Biochemist: Let's begin with the surface the binder covers. The target is an acetyltransferase from Aeriscardovia aeriphila, an enzyme of the kind that moves an acetyl group onto another molecule. The covered face is built from helices, strands and loops, rich in aromatic side chains, with acidic and basic residues among them. The binder is a 65-residue minibinder, mostly two helices with a short tail.

Target sequence: MTLVPSEPQHEKFSGVLRLVEVSDSPTDIEKLQEISRVTFQDTFERITEPDDMAAFLRSAYSTEELTRQLHLIGSRFFFLYADGQLAGYLKTNVDDAQSDDSMAKSSSFEVERLYILPAFKHRGLGTYLMAQAENMAREAGKTSMWLGVWEGNKPAQALYKKQGFEFVGKHVYPVGSDPQIDLLMSRKLS

Starting binder sequence: MDEEENEDEEKMLRFLQKLFKRVMEWYREIREKKGGKRDDDDRDRLDRFMRLFMRLYERYEMMEI

Predicted starting complex, target first:
Amino acid sequence: MTLVPSEPQHEKFSGVLRLVEVSDSPTDIEKLQEISRVTFQDTFERITEPDDMAAFLRSAYSTEELTRQLHLIGSRFFFLYADGQLAGYLKTNVDDAQSDDSMAKSSSFEVERLYILPAFKHRGLGTYLMAQAENMAREAGKTSMWLGVWEGNKPAQALYKKQGFEFVGKHVYPVGSDPQIDLLMSRKLS
Amino acid sequence: MDEEENEDEEKMLRFLQKLFKRVMEWYREIREKKGGKRDDDDRDRLDRFMRLFMRLYERYEMMEI
């Protein structure tokens, strides 16, 4: 028996993957809060006063705020489990729930957030989640998928281009005196 | 991962951290003006800032797929 001759740079995850839609149950909301708060805190804790961090996380990921997001018609959240461990999550939007008005609302499908926990990164799970989102878009009768990507995130831009996404526009967000640019990328599904 | 990719990731993180500090300064400023302003206007601006920053942060986190 001979293994595939190509040498993958990282081992793909070989266990059982499950994608489970997030409900508004207290248990699911607590899981979404925990993963969101921990990842945010890991990113910013070294540069933020602890009391400011706590206040921000309490508001941004409150039960009330996450419930509002979960109840937005056309928006859905999914937990990714790898061998029973929470490994990431996915947020998708259709119709009026989409975050940019320049997309054709009735025919497009937005991947708003795709997150893989650090312990699970670089094992093919991000590609798996994108493939699942494509299946969801096709099942919903959508003819394109799109996402926004920050202009400074060159590795993600290159990855999405390799996956067949093309630049179709940009959205400029004024944040104080420093405008932020979100590049819009889209891929046809048919 | 090579040195160029690692340096780009660090630049992105530093920029995002700078942006978060700015958002927190606005958050504090809006919160401290409470005694003389309508709460609805201040709440709306804070919500907009938080959503905008969160969108950029969330796109940063997608770089790892």

How does the starting design sit there?

Structural biologist: Both helices lie on the target. From helix 1, binder F20 and M24 reach target F56, and R28 forms a salt bridge with target D52. From helix 2, binder F53 meets target F40, F44 and F56, while R59 pairs with target D182 and E58 with target R113. The tail lies near target K121 and L114. All of this, poses and rankings alike, comes from a structure prediction model; no experiment has tested it.

Biochemist: The first mutant is M12W, on helix 1. It trades a flexible, greasy side chain for a large aromatic one. What happens?

Structural biologist: Predicted affinity is about the same, so the parent sequence stays as it is. M12 touches target W150, G152 and N153; W12 keeps only W150. Nearby, binder F15 lets go of W150 while binder E5 gains target P155. My inference is that the extra aromatic surface merely offsets the contacts given up.

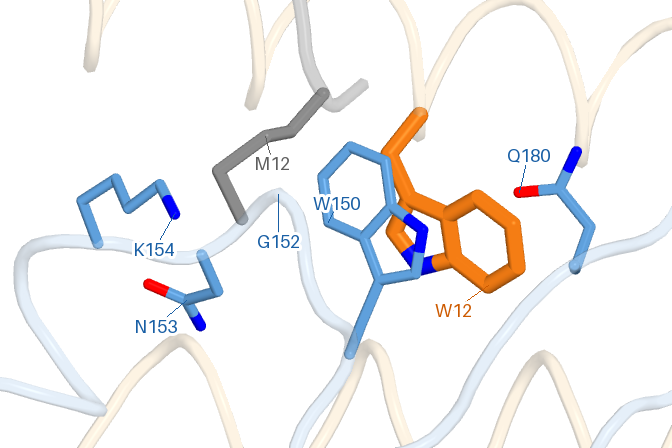
Close-up of M12W with target W150, G152, N153, K154 and Q180; the old side chain is gray, the new one orange and the target's residues blue. Here and below, any dashes link polar atoms that lie close in one sampled model; a bond that most other predictions lack is treated as absent in the text.

Biochemist: Next is F53W, in helix 2, one aromatic for a bigger one.

Structural biologist: This mutant is expected to be a weaker binder, and the mutation is dropped. F53 sits against three target phenylalanines, F40, F44 and F56. The model can't place W53 with confidence. Tryptophan's bulk is probably too much for this spot.

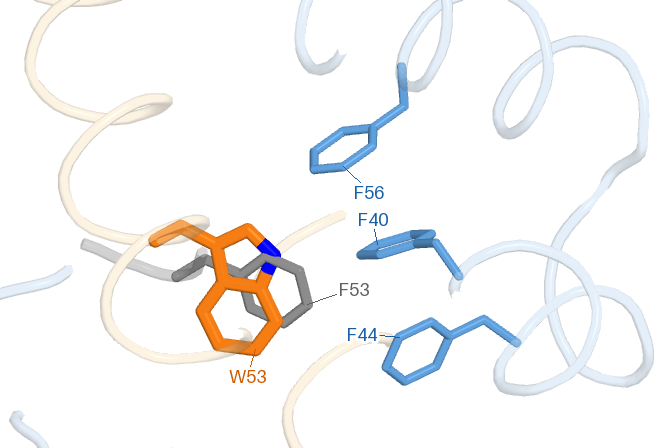
Close-up of F53W with target F40, F44 and F56.

Biochemist: M24H, on helix 1, puts a polar ring where there was a greasy chain.

Structural biologist: Predicted binding is weaker, and M24 stays. The methionine lies against target D52 and F56, whereas the histidine has no reliably predicted position. Histidine is more polar, which likely makes it a poorer partner for F56.

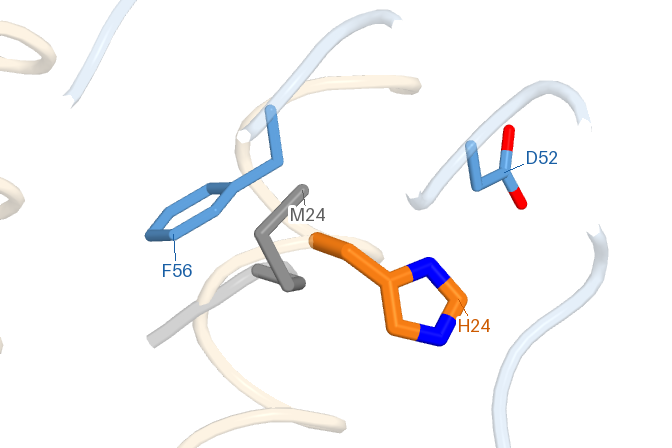
Close-up of M24H with target D52 and F56.

Biochemist: M50S, on helix 2, also swaps a methionine for something polar, and much smaller.

Structural biologist: Here the model sees no real difference in binding, so the parent sequence is unchanged. M50 rests on target F56, and S50 holds on to nothing. Binder Y27 now reaches F56, though, which may make up for the loss. Binder M12 also loses its contact with target N153.

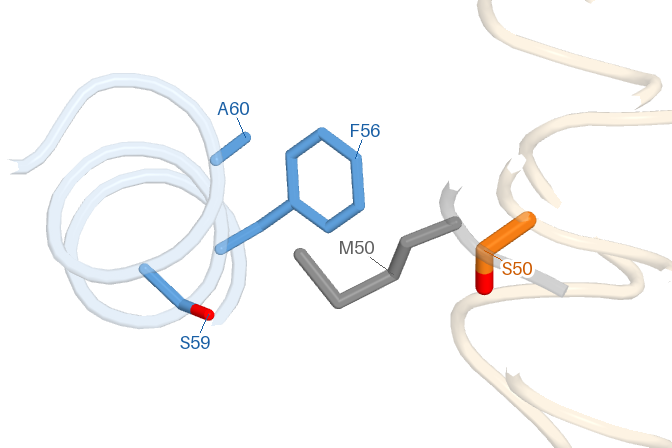
Close-up of M50S with target F56, S59 and A60.

Biochemist: E61Q, on helix 2, removes a negative charge and keeps nearly the same shape.

Structural biologist: It is predicted to improve binding, and Q61 joins the parent sequence. The contacts don't explain why. E61 hydrogen-bonds to target T43 and packs against target Y115; Q61 keeps only Y115. Elsewhere, binder E5 gains target P155 and binder M54 loses target F40. Perhaps a neutral side chain simply suits these uncharged neighbors better.

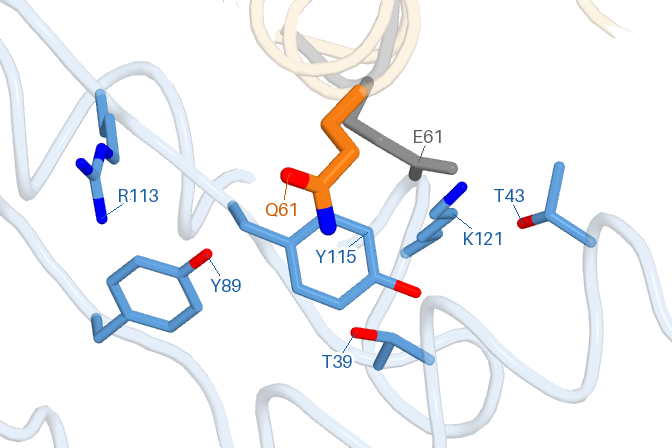
Close-up of E61Q with target T39, T43, Y89, R113, Y115 and K121.

Biochemist: Now the reverse kind of swap on helix 1: Q17E, which adds a negative charge.

Structural biologist: Predicted affinity rises again, and E17 is carried forward. Q17 packs on target F44 and I47 and hydrogen-bonds to the backbone of target T43. E17 keeps the packing but not that bond. Binder Q61 gains a hydrogen bond to target Y89, while binder Y57 loses one to the backbone of target T39. Target R46 is close by, so attraction between opposite charges is a plausible reason, though no salt bridge appears in this pose.

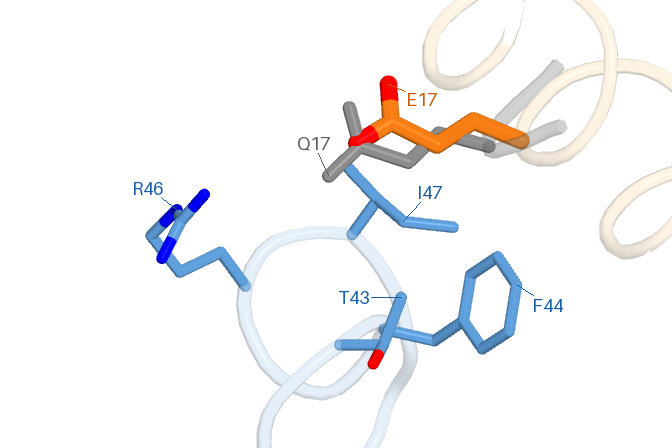
Close-up of Q17E with target T43, F44, R46 and I47.

Biochemist: A double mutant follows: L16V/I65T. One mutation trims a greasy residue on helix 1, and the other makes the tail's last residue more polar.

Structural biologist: Together they are expected to give a weaker binder, and neither is kept. V16 still touches target F44, as L16 does. At the tail, I65 packs on target L114, while T65 moves to target L159. Less greasy surface at both positions could account for the drop, but the pair can't tell us which mutation matters more.

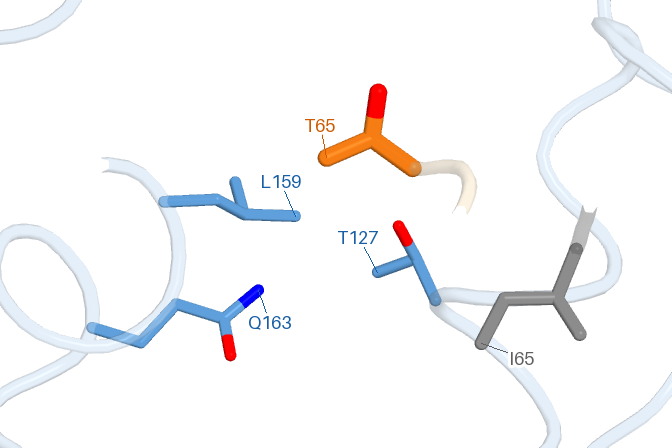
Close-up of I65T with target T127, L159 and Q163, the old binder laid onto the new pose.

Biochemist: D8A/M12Q changes two positions on helix 1, removing a charge at one and adding polarity at the other.

Structural biologist: Predicted binding holds level, so the parent sequence keeps D8 and M12. D8 only grazes target G152 and K154, and A8 only grazes W150 and G152. Q12 still packs on target W150 and adds a hydrogen bond to target N153. That bond may compensate for the lost greasy surface, but the two mutations aren't separated here.

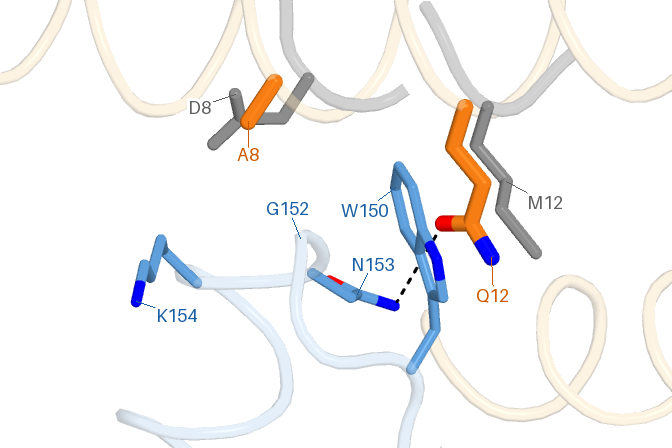
Close-up of D8A/M12Q with target W150, G152, N153 and K154.

Biochemist: E64N, in the tail, exchanges an acid for a neutral amide.

Structural biologist: Little changes in predicted affinity, and E64 remains. It makes a salt bridge with target K121; N64 still packs on that lysine but without the charge pairing. Binder M12 gains target G152, and binder Q61 trades its hydrogen bond with target Y89 for one with target T43. The salt bridge seems to contribute little overall.

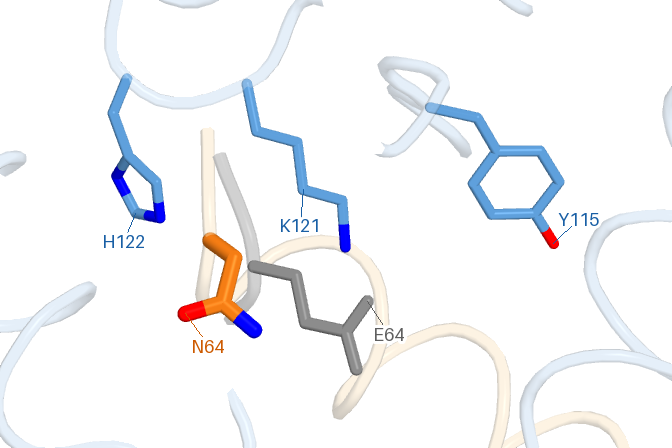
Close-up of E64N with target Y115, K121 and H122.

Biochemist: Back to position 53 on helix 2, this time with a smaller residue that isn't aromatic: F53L.

Structural biologist: That mutant is predicted to impair binding, so F53 stays. In the current parent sequence F53 packs on target F40 and F44; L53 touches only target F56. Binder Y57 gains hydrogen bonds to target T39, and binder M50 reaches target A60, but binder R59 loses its bond to the backbone of target G148. With tryptophan also weaker here, the likely reading is that this spot wants an aromatic ring of phenylalanine's size.

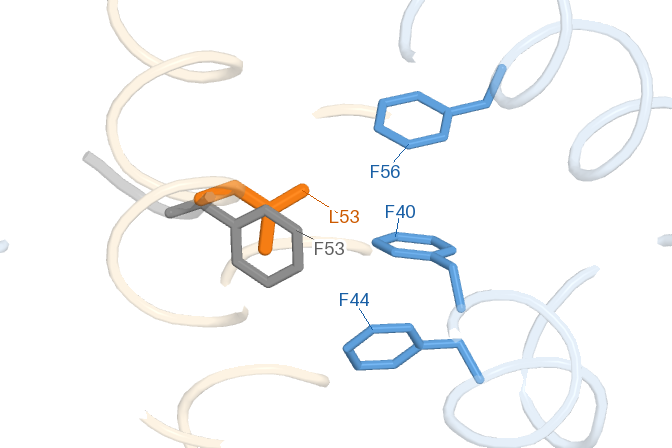
Close-up of F53L with target F40, F44 and F56.

Biochemist: R22E, on helix 1, reverses a charge outright.

Structural biologist: Predicted binding doesn't move, and R22 stays. Neither side chain has a steady contact with the target, which probably explains why even a reversed charge matters so little.

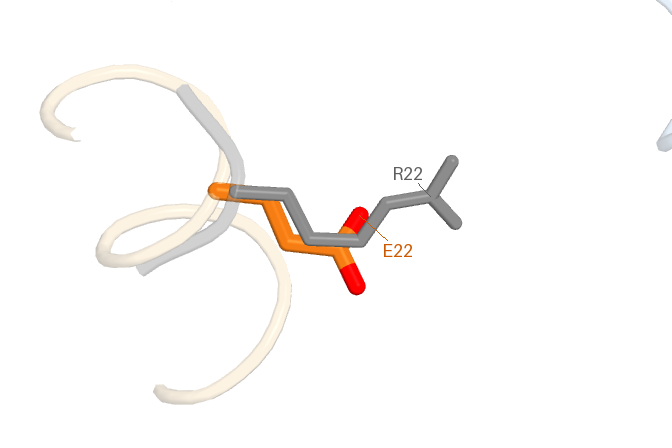
Close-up of R22E, the old binder laid onto the new pose, with no target residue close enough to be drawn.

Biochemist: And R28H, further along helix 1?

Structural biologist: It comes out even with the parent sequence, which therefore keeps R28. The arginine forms a salt bridge with target D52. H28 hydrogen-bonds to the same aspartate and packs on it, and binder F53 picks up target F56. A polar partner for D52 is retained, which may be enough.

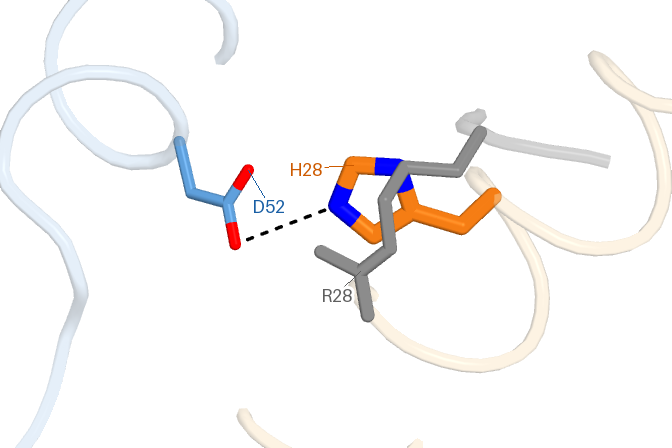
Close-up of R28H with target D52.

Biochemist: Another double mutant: E17Y/R59T. It puts an aromatic residue at 17 on helix 1 and a small, uncharged one at 59 on helix 2.

Structural biologist: Predicted affinity falls, and both mutations are discarded. Y17 still packs on target F44 and I47 and hydrogen-bonds to the backbone of target T43. R59 has a salt bridge with target D182 and a hydrogen bond to the backbone of target G148. T59 has neither; it packs on target V149, and its own backbone bonds to target N153. Binder Q61 also loses target Y89, and binder E5 loses target P155. Losing charge pairing is a likely cause, but the pair leaves the blame unassigned.

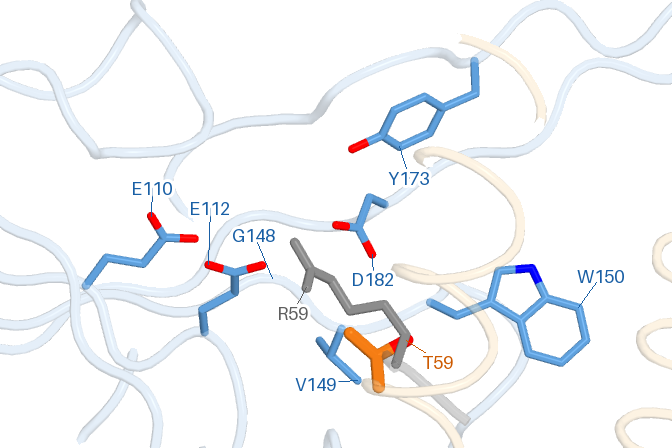
Close-up of R59T with target E110, E112, G148, V149, W150, Y173 and D182.

Biochemist: Two familiar mutations now come together in a new pairing: D8A/E64N.

Structural biologist: This mutant is expected to be a stronger binder, and both mutations enter the parent sequence. A8 merely brushes target W150, G152 and N153. N64 gives up the salt bridge with target K121 and stays only loosely near K121 and H122. Elsewhere, binder R55 gains a salt bridge with target E112, and binder F15 gains target D178, while binder R59 loses its bond to the G148 backbone. The new salt bridge may help. Since E64N alone made no difference and D8A was never tried alone, the credit belongs to the pair.

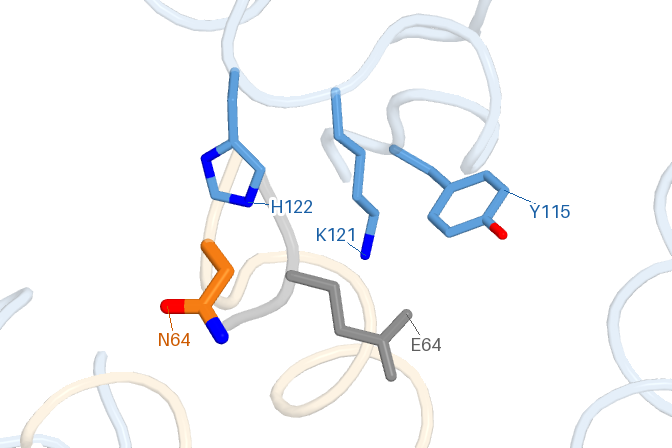
Close-up of E64N with target Y115, K121 and H122.

Biochemist: M54L, on helix 2, replaces one greasy side chain with another.

Structural biologist: The model rates the two as equals, so M54 remains. M54 packs on target F56 and Y61; L54 packs on F56 and F40. Similar size and greasiness probably make them interchangeable.

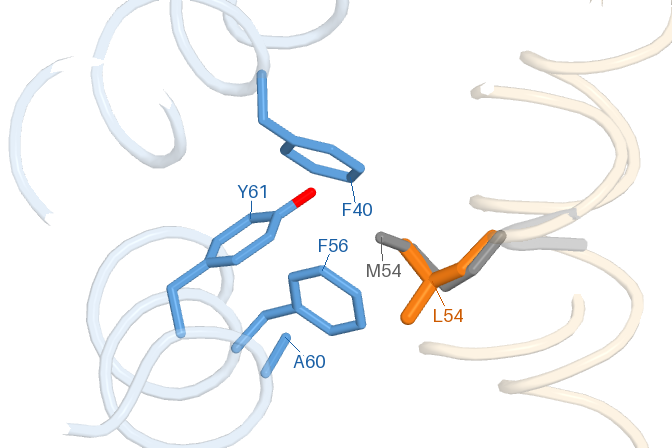
Close-up of M54L with target F40, F56, A60 and Y61.

Biochemist: Then L13D, on helix 1, a greasy residue turned into an acid.

Structural biologist: Predicted binding is far weaker, and L13 stays. The target contacts don't account for so large a fall: L13 only skims target T43 and F44, and D13 has no lasting contact. Binder F15 loses target D178 and Q61 loses target Y89, yet F20, M54 and I65 each gain a contact. One possibility is that L13 supports the binder's own packing, where a charge would be costly.

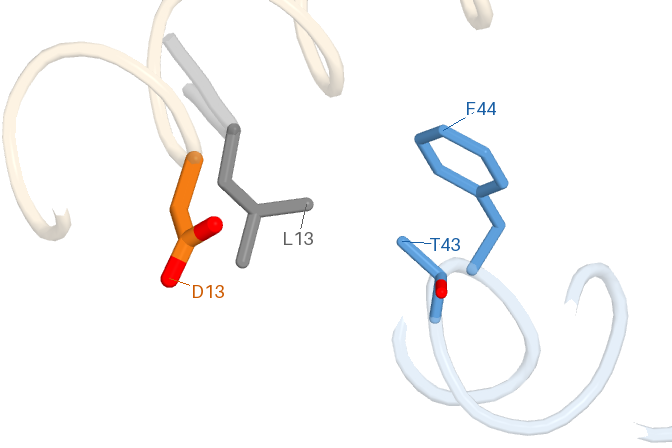
Close-up of L13D with target T43 and F44.

Biochemist: So which sequence comes out on top?

Structural biologist: The D8A/E64N mutant, which also carries E61Q and Q17E. It is predicted to bind far more strongly than the starting design. In its modelled pose, E17 does form a salt bridge with target R46.

Final binder sequence: MDEEENEAEEKMLRFLEKLFKRVMEWYREIREKKGGKRDDDDRDRLDRFMRLFMRLYERYQMMNI

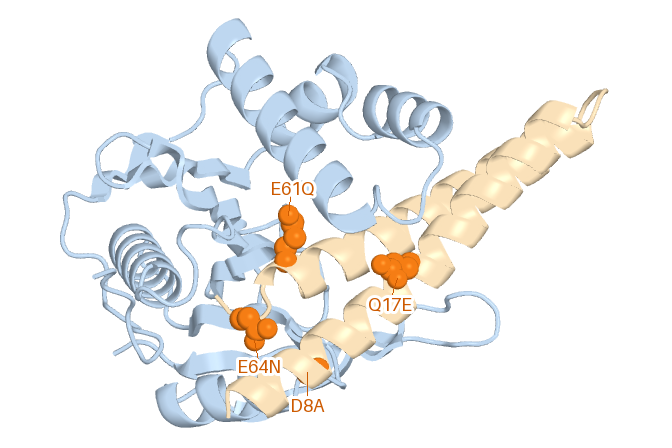
The whole final complex, with the target in pale blue, the binder in pale orange and the side chains that differ from the start as orange spheres.

Biochemist: What does this target want from a binder?

Structural biologist: The predictions favor a greasy center with charges matched around it. Position 53 carries much of that center, facing target F40 and F44, and it should be phenylalanine: both the larger tryptophan and the smaller leucine are predicted to be weaker. Position 24 favors methionine over histidine against target F56. Position 54 accepts methionine or leucine. Binder F20 and Y57 also pack on target F40 and F44, but neither was varied, so their importance is only suggested by their contacts.

Biochemist: And the charges?

Structural biologist: At 17, near target R46, glutamate is favored over glutamine. Tyrosine there was only tried alongside R59T, so its own effect is unknown. At 61, near target Y89 and Y115, neutral glutamine is favored over glutamate. Keeping R59 opposite target D182 looks sensible, with the same doubt about that double mutant. Position 28 can be arginine or histidine, since both engage target D52.

Biochemist: Where is there freedom, and what should be avoided?

Structural biologist: Positions 12, 22 and 50 tolerate the changes tried, although glutamine at 12 was tested only with D8A. Alanine at 8 and asparagine at 64 are favored as a pair. Avoid an acid at 13, the most damaging change of all. Be wary of trimming 16 and 65 together, and don't judge a position by its target contacts alone: L13 has hardly any, yet changing it costs the most predicted affinity.